The starting design is an antibody Fv that sits against a transcriptional regulator of the ArsR family, from an unclassified Parcubacteria group organism.

Target sequence: MNRTTIDVKKVRRYLSAIAQPVRLDILLMLKGGELCVCDIYSALNISQNLTSHHLSVLTELGLLTSRKVGVKMLYSRDEKVLRACQTALSTLMTKDNSAVHMTTKKKCSISC

Starting design: VH: EVQLQESGPSLVKPSQTLSLTCSVTGDSINSKAWSWIRKFPGNKLEYMGYIDDSGSTYYHPSLKSRISITRDTSKNQYYLQLNSVTTEDTATYYCASSQGSVWGAGTTVTVSS VL: DIVLTQSPATLSVTPGDSVSLSCRASQSVKAVLHWYQQKSHESPRLLIKYGLFLESGIPSRFSGSGSGTDFTLSINSVETEDFGMYFCQQTYSRPFTFGGGTKLEIK

A model of the two together, with the target as the first chain:
Amino acid sequence: MNRTTIDVKKVRRYLSAIAQPVRLDILLMLKGGELCVCDIYSALNISQNLTSHHLSVLTELGLLTSRKVGVKMLYSRDEKVLRACQTALSTLMTKDNSAVHMTTKKKCSISC
Amino acid sequence: EVQLQESGPSLVKPSQTLSLTCSVTGDSINSKAWSWIRKFPGNKLEYMGYIDDSGSTYYHPSLKSRISITRDTSKNQYYLQLNSVTTEDTATYYCASSQGSVWGAGTTVTVSS
Amino acid sequence: DIVLTQSPATLSVTPGDSVSLSCRASQSVKAVLHWYQQKSHESPRLLIKYGLFLESGIPSRFSGSGSGTDFTLSINSVETEDFGMYFCQQTYSRPFTFGGGTKLEIK
Repeated sequence: MNRTTIDVKKVRRYLSAIAQPVRLDILLMLKGGELCVCDIYSALNISQNLTSHHLSVLTELGLLTSRKVGVKMLYSRDEKVLRACQTALSTLMTKDNSAVHMTTKKKCSISC
Repeated sequence: EVQLQESGPSLVKPSQTLSLTCSVTGDSINSKAWSWIRKFPGNKLEYMGYIDDSGSTYYHPSLKSRISITRDTSKNQYYLQLNSVTTEDTATYYCASSQGSVWGAGTTVTVSS
Repeated sequence: DIVLTQSPATLSVTPGDSVSLSCRASQSVKAVLHWYQQKSHESPRLLIKYGLFLESGIPSRFSGSGSGTDFTLSINSVETEDFGMYFCQQTYSRPFTFGGGTKLEIK
């Protein structure tokens, strides 16, 4: 069983979200573990509203999770979701091994 | 291509105000955050502060009482003002994009009586 | 303030050597550490951000590793253009701070 069904619409949304430079930086800085929102805001050097927007986009897609500890809001990566995205992307970019059933080249009687 | 260039005096007397301009080309000043960094004799770098895309500022705590970073979006420039300078403010001053990807050439300012 | 201690202060090498430069933080900066190069009479140049990620246009002989308190910049097969100063910077916690630098010089 070497075929995985890919939710193409979901993979597109993940890749689109991650490709944005600020959101990529958020994911990169969180590789070292969770950070409070104050530390994320400080490291990005952009407005608080833009920071909150980017965190919201990632959280709504499930790429980040948040938890409250006292008065602090902490963000971390959802490693399960990121691994699922990685697996789906790897499946998409890997050639199928079903070529055994397609060993004979179909003749094209009309050029492209 | 984004380019930054510092301009201002090379010599300032103690107790006066140091004023520097950073001219930005190839990008809009209000599209990202912009920083001032200085390098002292002896290769010590200090992050002085930044102005973000909304116009809000951050300043190093040791400078907070005498530093001001402002911008003029119509001229595509941002500015450093450092009040009440001493000889310890002698340094090379750089403007830079906030993520450090683009830097000006730097301008050396000497504070002496 | 978070102090970044770079070692060695000076590293003398022959072109073709491979080298490692150390940056130690006085407390964890998680992954929020960056590396810069500054050659004589030039402005600083960003090489690596967030400890690992090579900036656009930087040769692949440069690489970074580490997180938390211990970070390493590696240069595989030093070229003559690589001589100069190397600084680490943390932007995890205000005030943002730089290391004291490592001078890479020809032997």

Numbering runs sequentially along each chain. The light chain covers the target's helical Asp25, Leu28, Met29 and Lys31 and reaches Leu35 and Ser42, while the heavy chain meets the stretch from Leu44 to Ser47. All structures here are models, and every binding outcome is predicted from them rather than measured. Each step alters the template, meaning the best design so far.

Step 1 makes the light-chain change F96H, and the modelled interaction gets stronger. Phe96 in CDR-L3 only grazes target Ser42 and Asn45, whereas histidine hydrogen-bonds to the side chain and backbone of Ser42. A polar ring seems to suit these polar neighbours. Heavy-chain Tyr47 also gains a bond to Asn45, though light-chain Arg94 loses its bond to Ser42. This becomes the template.

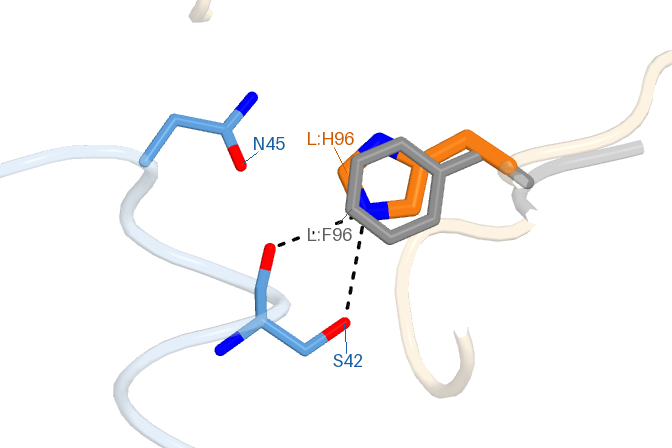
Light-chain F96H near Ser42 and Asn45, with the old side chain gray, the new one orange and target residues blue. Throughout, dashed lines are the polar contacts of just the one model drawn; a bond that most other predictions lack is treated as absent in the text.

Step 2 tries heavy-chain D52N, which leaves the modelled interaction about the same. In CDR-H2, Asp52 rests against target Ile46 and Ser47, and asparagine keeps only Ile46. The charge appears dispensable, but the template stays.

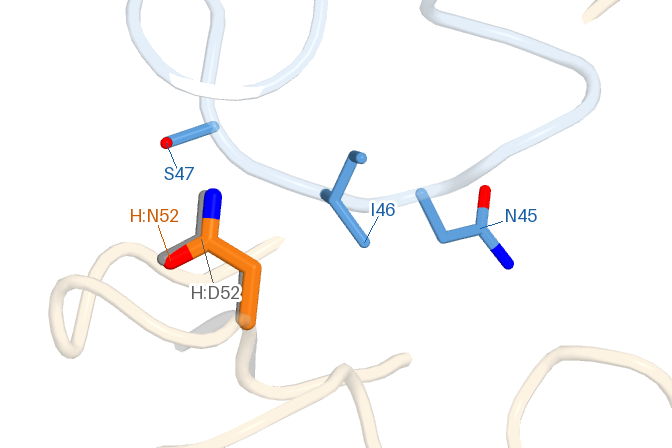
Heavy-chain D52N beside target Asn45, Ile46 and Ser47.

With heavy-chain D52L in step 3, the modelled interaction weakens. Leucine lies against target Asn45 and Ile46, but heavy-chain Asp53 and Gln99 each lose a hydrogen bond. A greasy side chain may disturb this polar neighbourhood, and it is dropped.

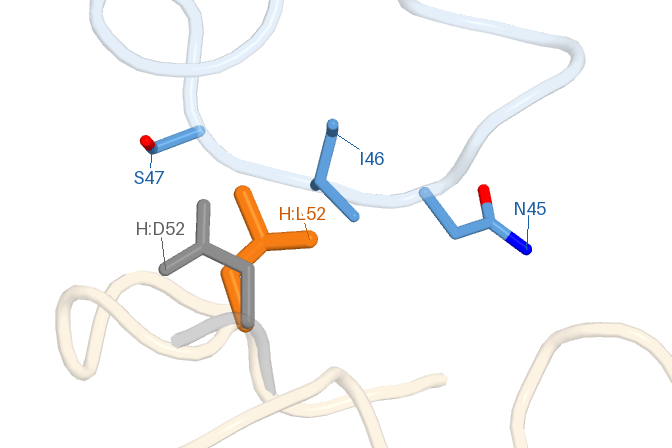
Heavy-chain D52L beside target Asn45, Ile46 and Ser47.

Step 4 combines light-chain T91V and H96M, giving a weaker modelled interaction. Valine touches target Ala43 but lacks the backbone bonds Thr91 makes to Ser42 and Ala43, and methionine gives up both histidine bonds to Ser42. Either loss could matter, and neither change is kept.

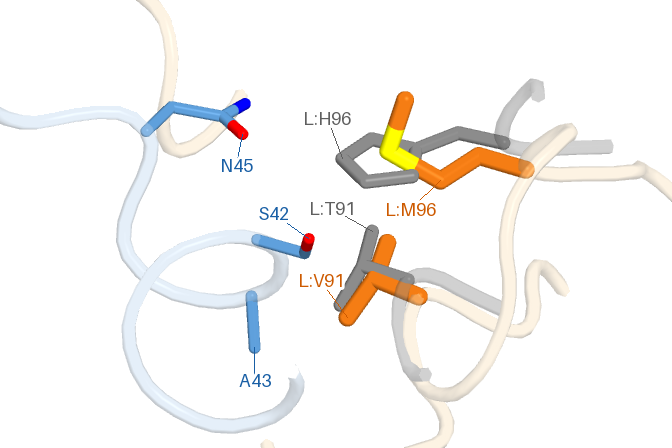
Light-chain T91V and H96M near target Ser42, Ala43 and Asn45.

Light-chain A31V and F53T follow in step 5, and the modelled interaction strengthens. In CDR-L1, valine settles against target Met29 and Gly32, which alanine hardly reaches. In CDR-L2, threonine keeps phenylalanine's contact with Leu28 but releases Lys31. Better filling near Met29 is a plausible cause, though the changes are not separated. Both enter the template.

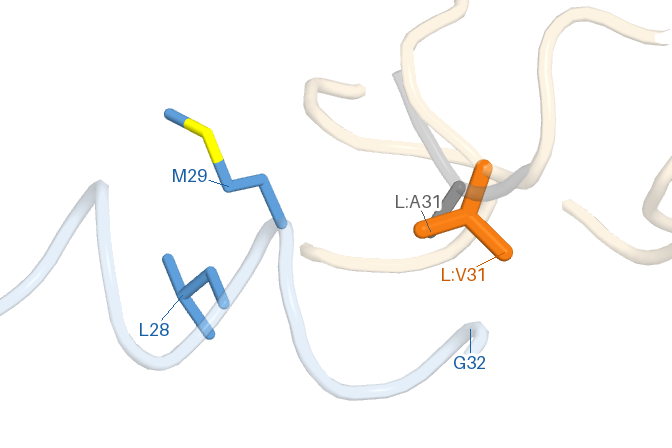
Light-chain A31V near target Leu28, Met29 and Gly32.

Step 6 pairs heavy-chain S54E with light-chain R94Q, and the modelled interaction holds roughly level. Glutamate reaches further than serine, hydrogen-bonding to target Ser47 and Asn49. Glutamine trades arginine's contact with Ser42 for a bond to Asn45. Light-chain Thr91 and His96 each lose a bond to Ser42, perhaps cancelling the gains. The template is unchanged.

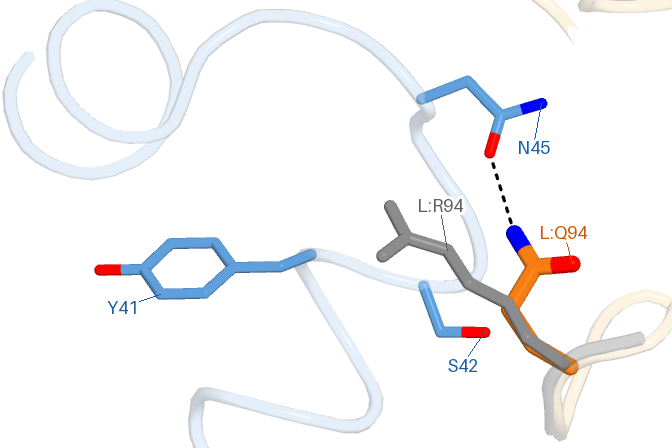
Light-chain R94Q near target Tyr41, Ser42 and Asn45.

In step 7, light-chain Y50M makes the modelled interaction much weaker. Tyr50 in CDR-L2 spans target Asp25, Leu28 and Met29. Methionine holds only the latter two, and several CDR-L3 bonds to Ser42 disappear. The broad, rigid ring may help seat the whole light chain, so tyrosine stays.

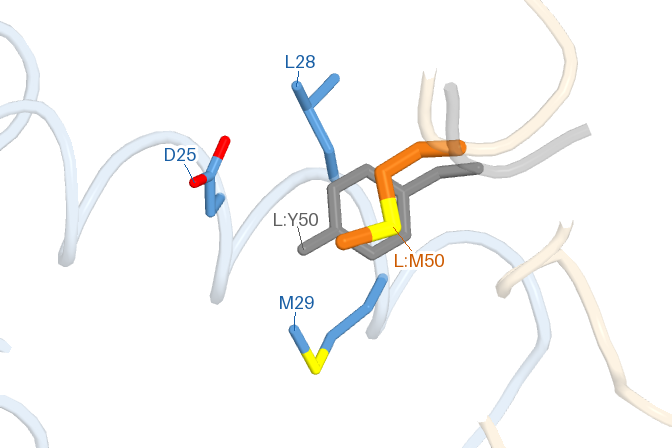
Light-chain Y50M against target Asp25, Leu28 and Met29.

Step 8 brings together heavy-chain S54E and light-chain L52D and R94Q, and the modelled interaction gets stronger. Glu54 and Gln94 bond as they did in step 6. The difference is light-chain Asp52, which forms a salt bridge with target Lys31 where leucine scarcely makes contact. Since the other two changes were neutral as a pair, this charge match probably supplies the gain. All three carry forward.

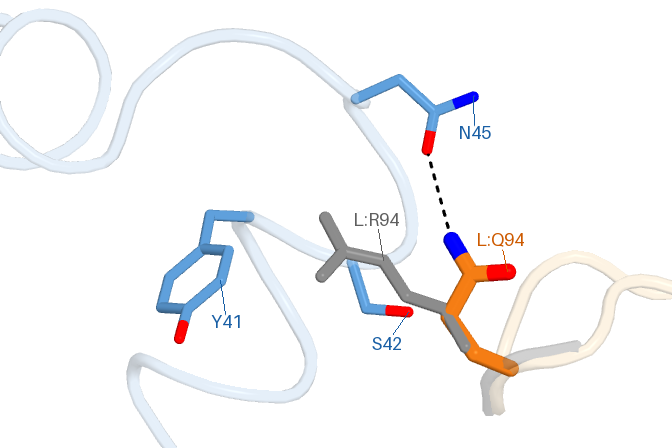
Light-chain R94Q with target Tyr41, Ser42 and Asn45.

Light-chain Y50L and D52T, in step 9, sharply weaken the modelled interaction. Leucine touches the same three target residues as tyrosine, but threonine abandons the Lys31 salt bridge, and light-chain Gln94 loses its bond to Asn45. Ring and charge go together, so their shares are unclear. The template stands.

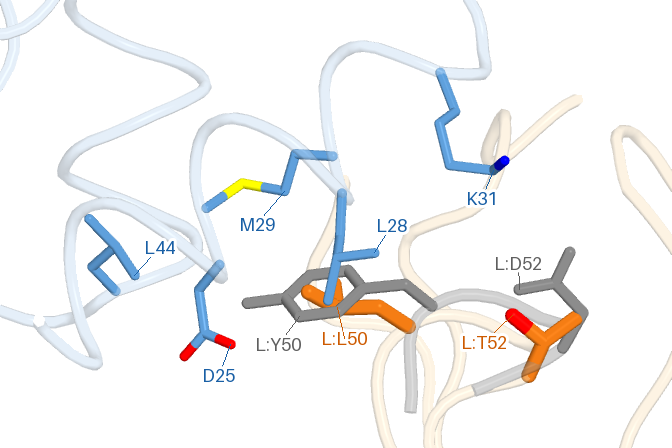
Light-chain Y50L and D52T near target Asp25, Leu28, Met29 and Lys31.

Step 10 introduces heavy-chain S35N and D53T, and the modelled interaction is weaker. Asn35 in CDR-H1 adds a hydrogen bond to target Asn45. Threonine, however, loses the bonds Asp53 makes to the backbone and side chain of Ser47, and only brushes Leu50. That loss likely outweighs the new bond, and both changes are discarded.

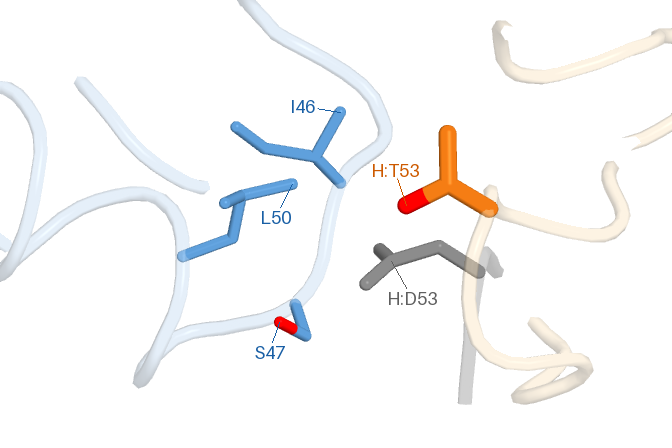
Heavy-chain D53T near target Ile46, Ser47 and Leu50.

Step 11 joins heavy-chain D52N to light-chain V32L, producing a stronger modelled interaction. Asn52 again keeps only target Ile46. Leucine in CDR-L1 presses against Met29, which valine now hardly reaches, and light-chain Gln94 gains a bond to the Ser42 backbone. D52N alone was neutral on an earlier template, so the added hydrophobic reach is the likelier cause. The template takes both.

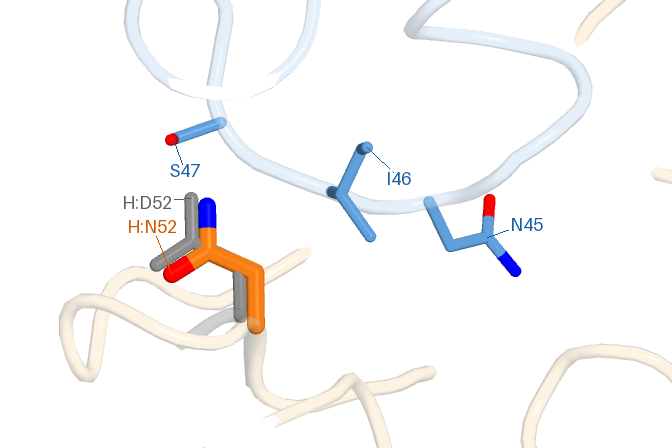
Heavy-chain D52N with target Asn45, Ile46 and Ser47.

For step 12, heavy-chain N52S and D53E accompany light-chain L32N, and the modelled interaction weakens. Glutamate preserves aspartate's bonds to target Ser47, but serine falls away from Ile46 and polar Asn32 from Met29. Looser packing may be responsible. None is retained.

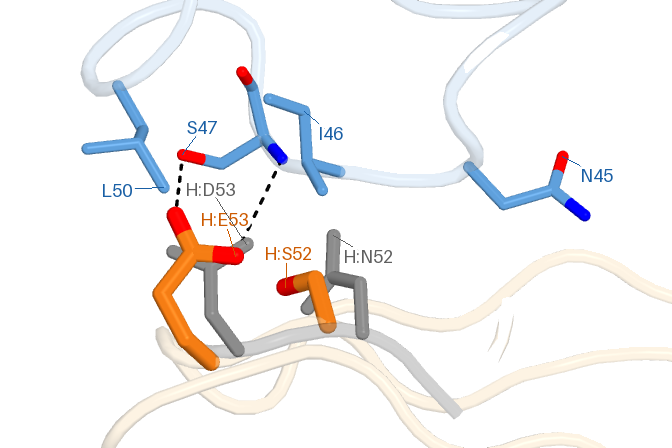
Heavy-chain D53E and N52S near target Asn45, Ile46, Ser47 and Leu50.

Heavy-chain K32Q and Q99S make little difference to the modelled interaction in step 13. Position 32 has no lasting target contact with either residue. In CDR-H3, serine loses glutamine's packing and backbone bond at target Leu44, while heavy-chain Ser98 gains a bond to Asn45, possibly compensating. The template remains.

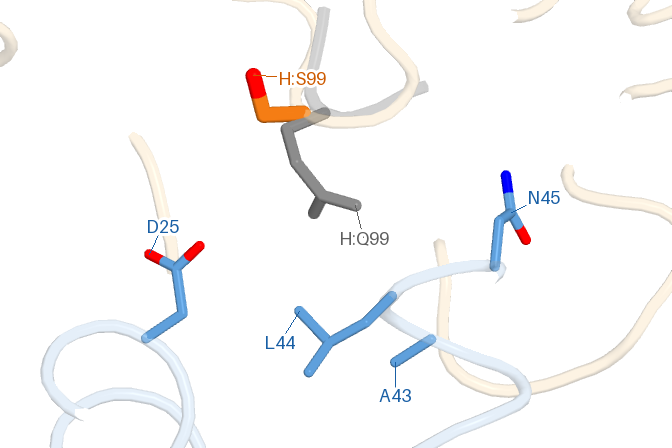
Heavy-chain Q99S near target Asp25, Ala43, Leu44 and Asn45.

Step 14 tests light-chain Y50R and Q94L, and the modelled interaction becomes far weaker. Arginine forms a salt bridge with target Asp25 and still touches Leu28 and Met29. Leucine rests on Ser42 but cannot reproduce glutamine's bonds to Ser42 and Asn45. The new charge pair apparently fails to offset the lost ring and hydrogen bonds, so both changes are set aside.

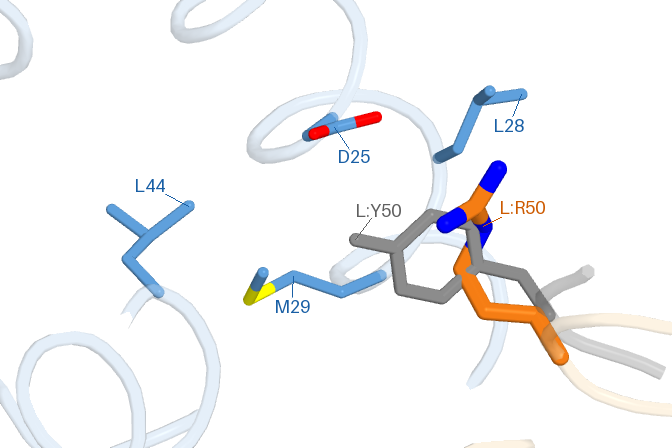
Light-chain Y50R against target Asp25, Leu28 and Met29.

After light-chain D52G and T53L in step 15, the modelled interaction is weaker. Leucine contacts target Leu28 just as threonine does, while glycine removes the Lys31 salt bridge. This agrees with step 8 in suggesting that the acid matters. The template keeps Asp52 and Thr53.

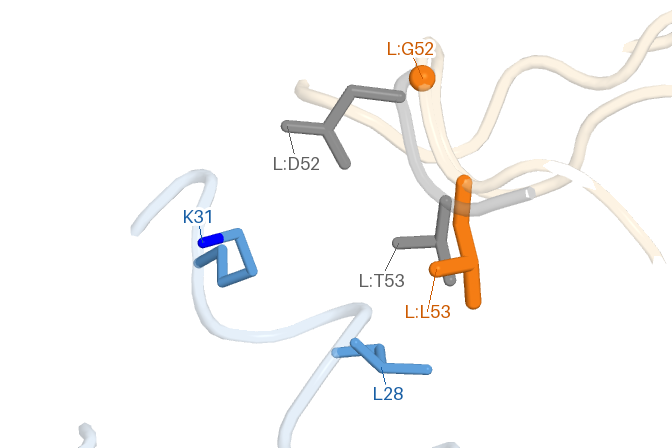
Light-chain T53L and D52G near target Leu28 and Lys31.

Step 16 makes heavy-chain E54S and light-chain V31I, with the modelled interaction essentially unchanged. Serine withdraws from target Ser47, and isoleucine adds Lys31 to valine's contacts with Met29 and Gly32. The effects may be small or may cancel, and neither change is adopted.

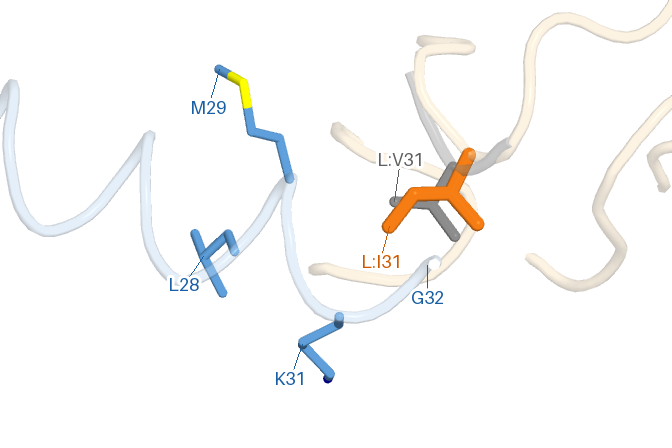
Light-chain V31I near target Leu28, Met29, Lys31 and Gly32.

In step 17, light-chain Y50K and Y92F leave the modelled interaction much weaker. Lysine keeps tyrosine's three target partners and forms a salt bridge with Asp25, while the CDR-L3 ring at position 92 exchanges Leu35 for Asp39. The contacts alone do not explain so large a drop, though Tyr50 is again missing. The template stays.

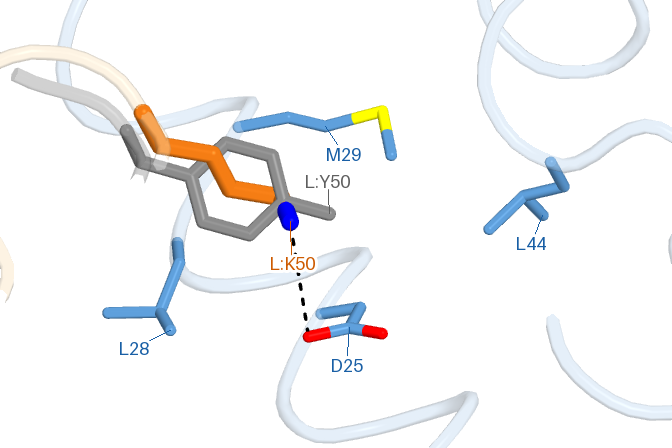
Light-chain Y50K against target Asp25, Leu28 and Met29.

Step 18 combines heavy-chain S98Q with light-chain L32Y, and the modelled interaction weakens greatly. Glutamine loses serine's contact with target Asn45. Tyrosine keeps Met29 and adds Leu35, but light-chain Lys30 loses its hold on Glu34 and Leu35, and heavy-chain Gln99 its bond to Leu44. Either larger side chain may crowd its neighbours, and neither is kept.

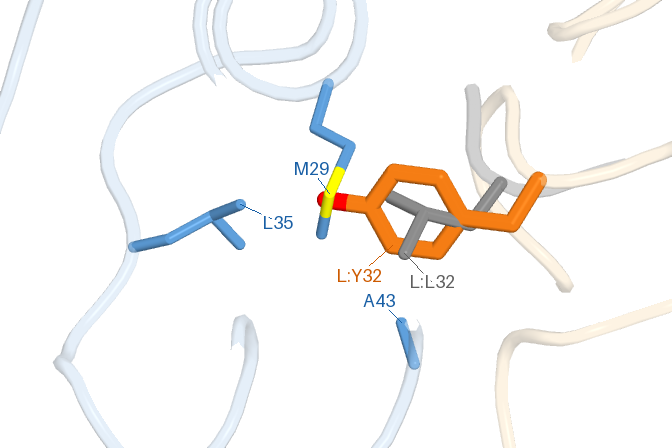
Light-chain L32Y near target Met29, Leu35 and Ala43.

The best design is the template from step 11, with a far stronger modelled interaction than the start and a confidently predicted interface. It carries heavy-chain D52N and S54E, and light-chain A31V, V32L, L52D, F53T, R94Q and F96H.

Final design: VH: EVQLQESGPSLVKPSQTLSLTCSVTGDSINSKAWSWIRKFPGNKLEYMGYINDEGSTYYHPSLKSRISITRDTSKNQYYLQLNSVTTEDTATYYCASSQGSVWGAGTTVTVSS VL: DIVLTQSPATLSVTPGDSVSLSCRASQSVKVLLHWYQQKSHESPRLLIKYGDTLESGIPSRFSGSGSGTDFTLSINSVETEDFGMYFCQQTYSQPHTFGGGTKLEIK

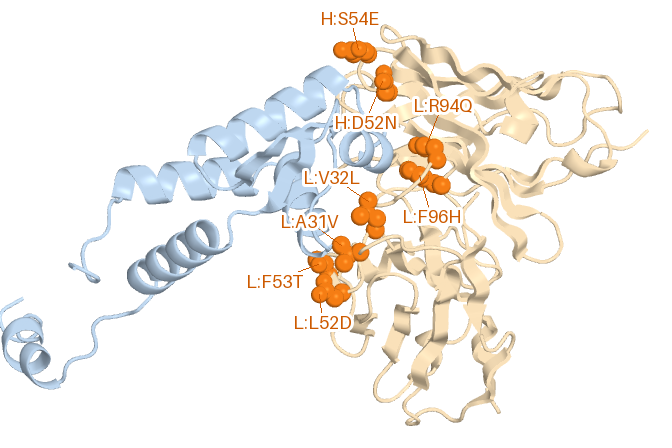
The whole final complex, with the target pale blue, the binder pale orange and side chains that differ from the start as orange spheres.

Against this target, the predictions favor light-chain Tyr50 lying across Asp25, Leu28 and Met29. Every design replacing it is predicted to bind far more weakly, even with a salt bridge to Asp25, although only methionine is tried alone. Beside it, they favor medium-sized hydrophobic side chains at light-chain 31 and 32 to cover Met29, and aspartate at light-chain 52 to pair with Lys31.

Along the target's Ser42 to Ser47 stretch, the predictions favor hydrogen-bonding partners: light-chain His96 for Ser42 and heavy-chain Asp53 for Ser47, with light-chain Gln94 a compatible partner for Asn45. Heavy-chain 52 accepts aspartate or asparagine, and heavy-chain 54 and 99 look more forgiving. The predictions argue against putting hydrophobic side chains in this polar network, removing the acid facing Lys31, or enlarging heavy-chain Ser98 and light-chain Leu32 together.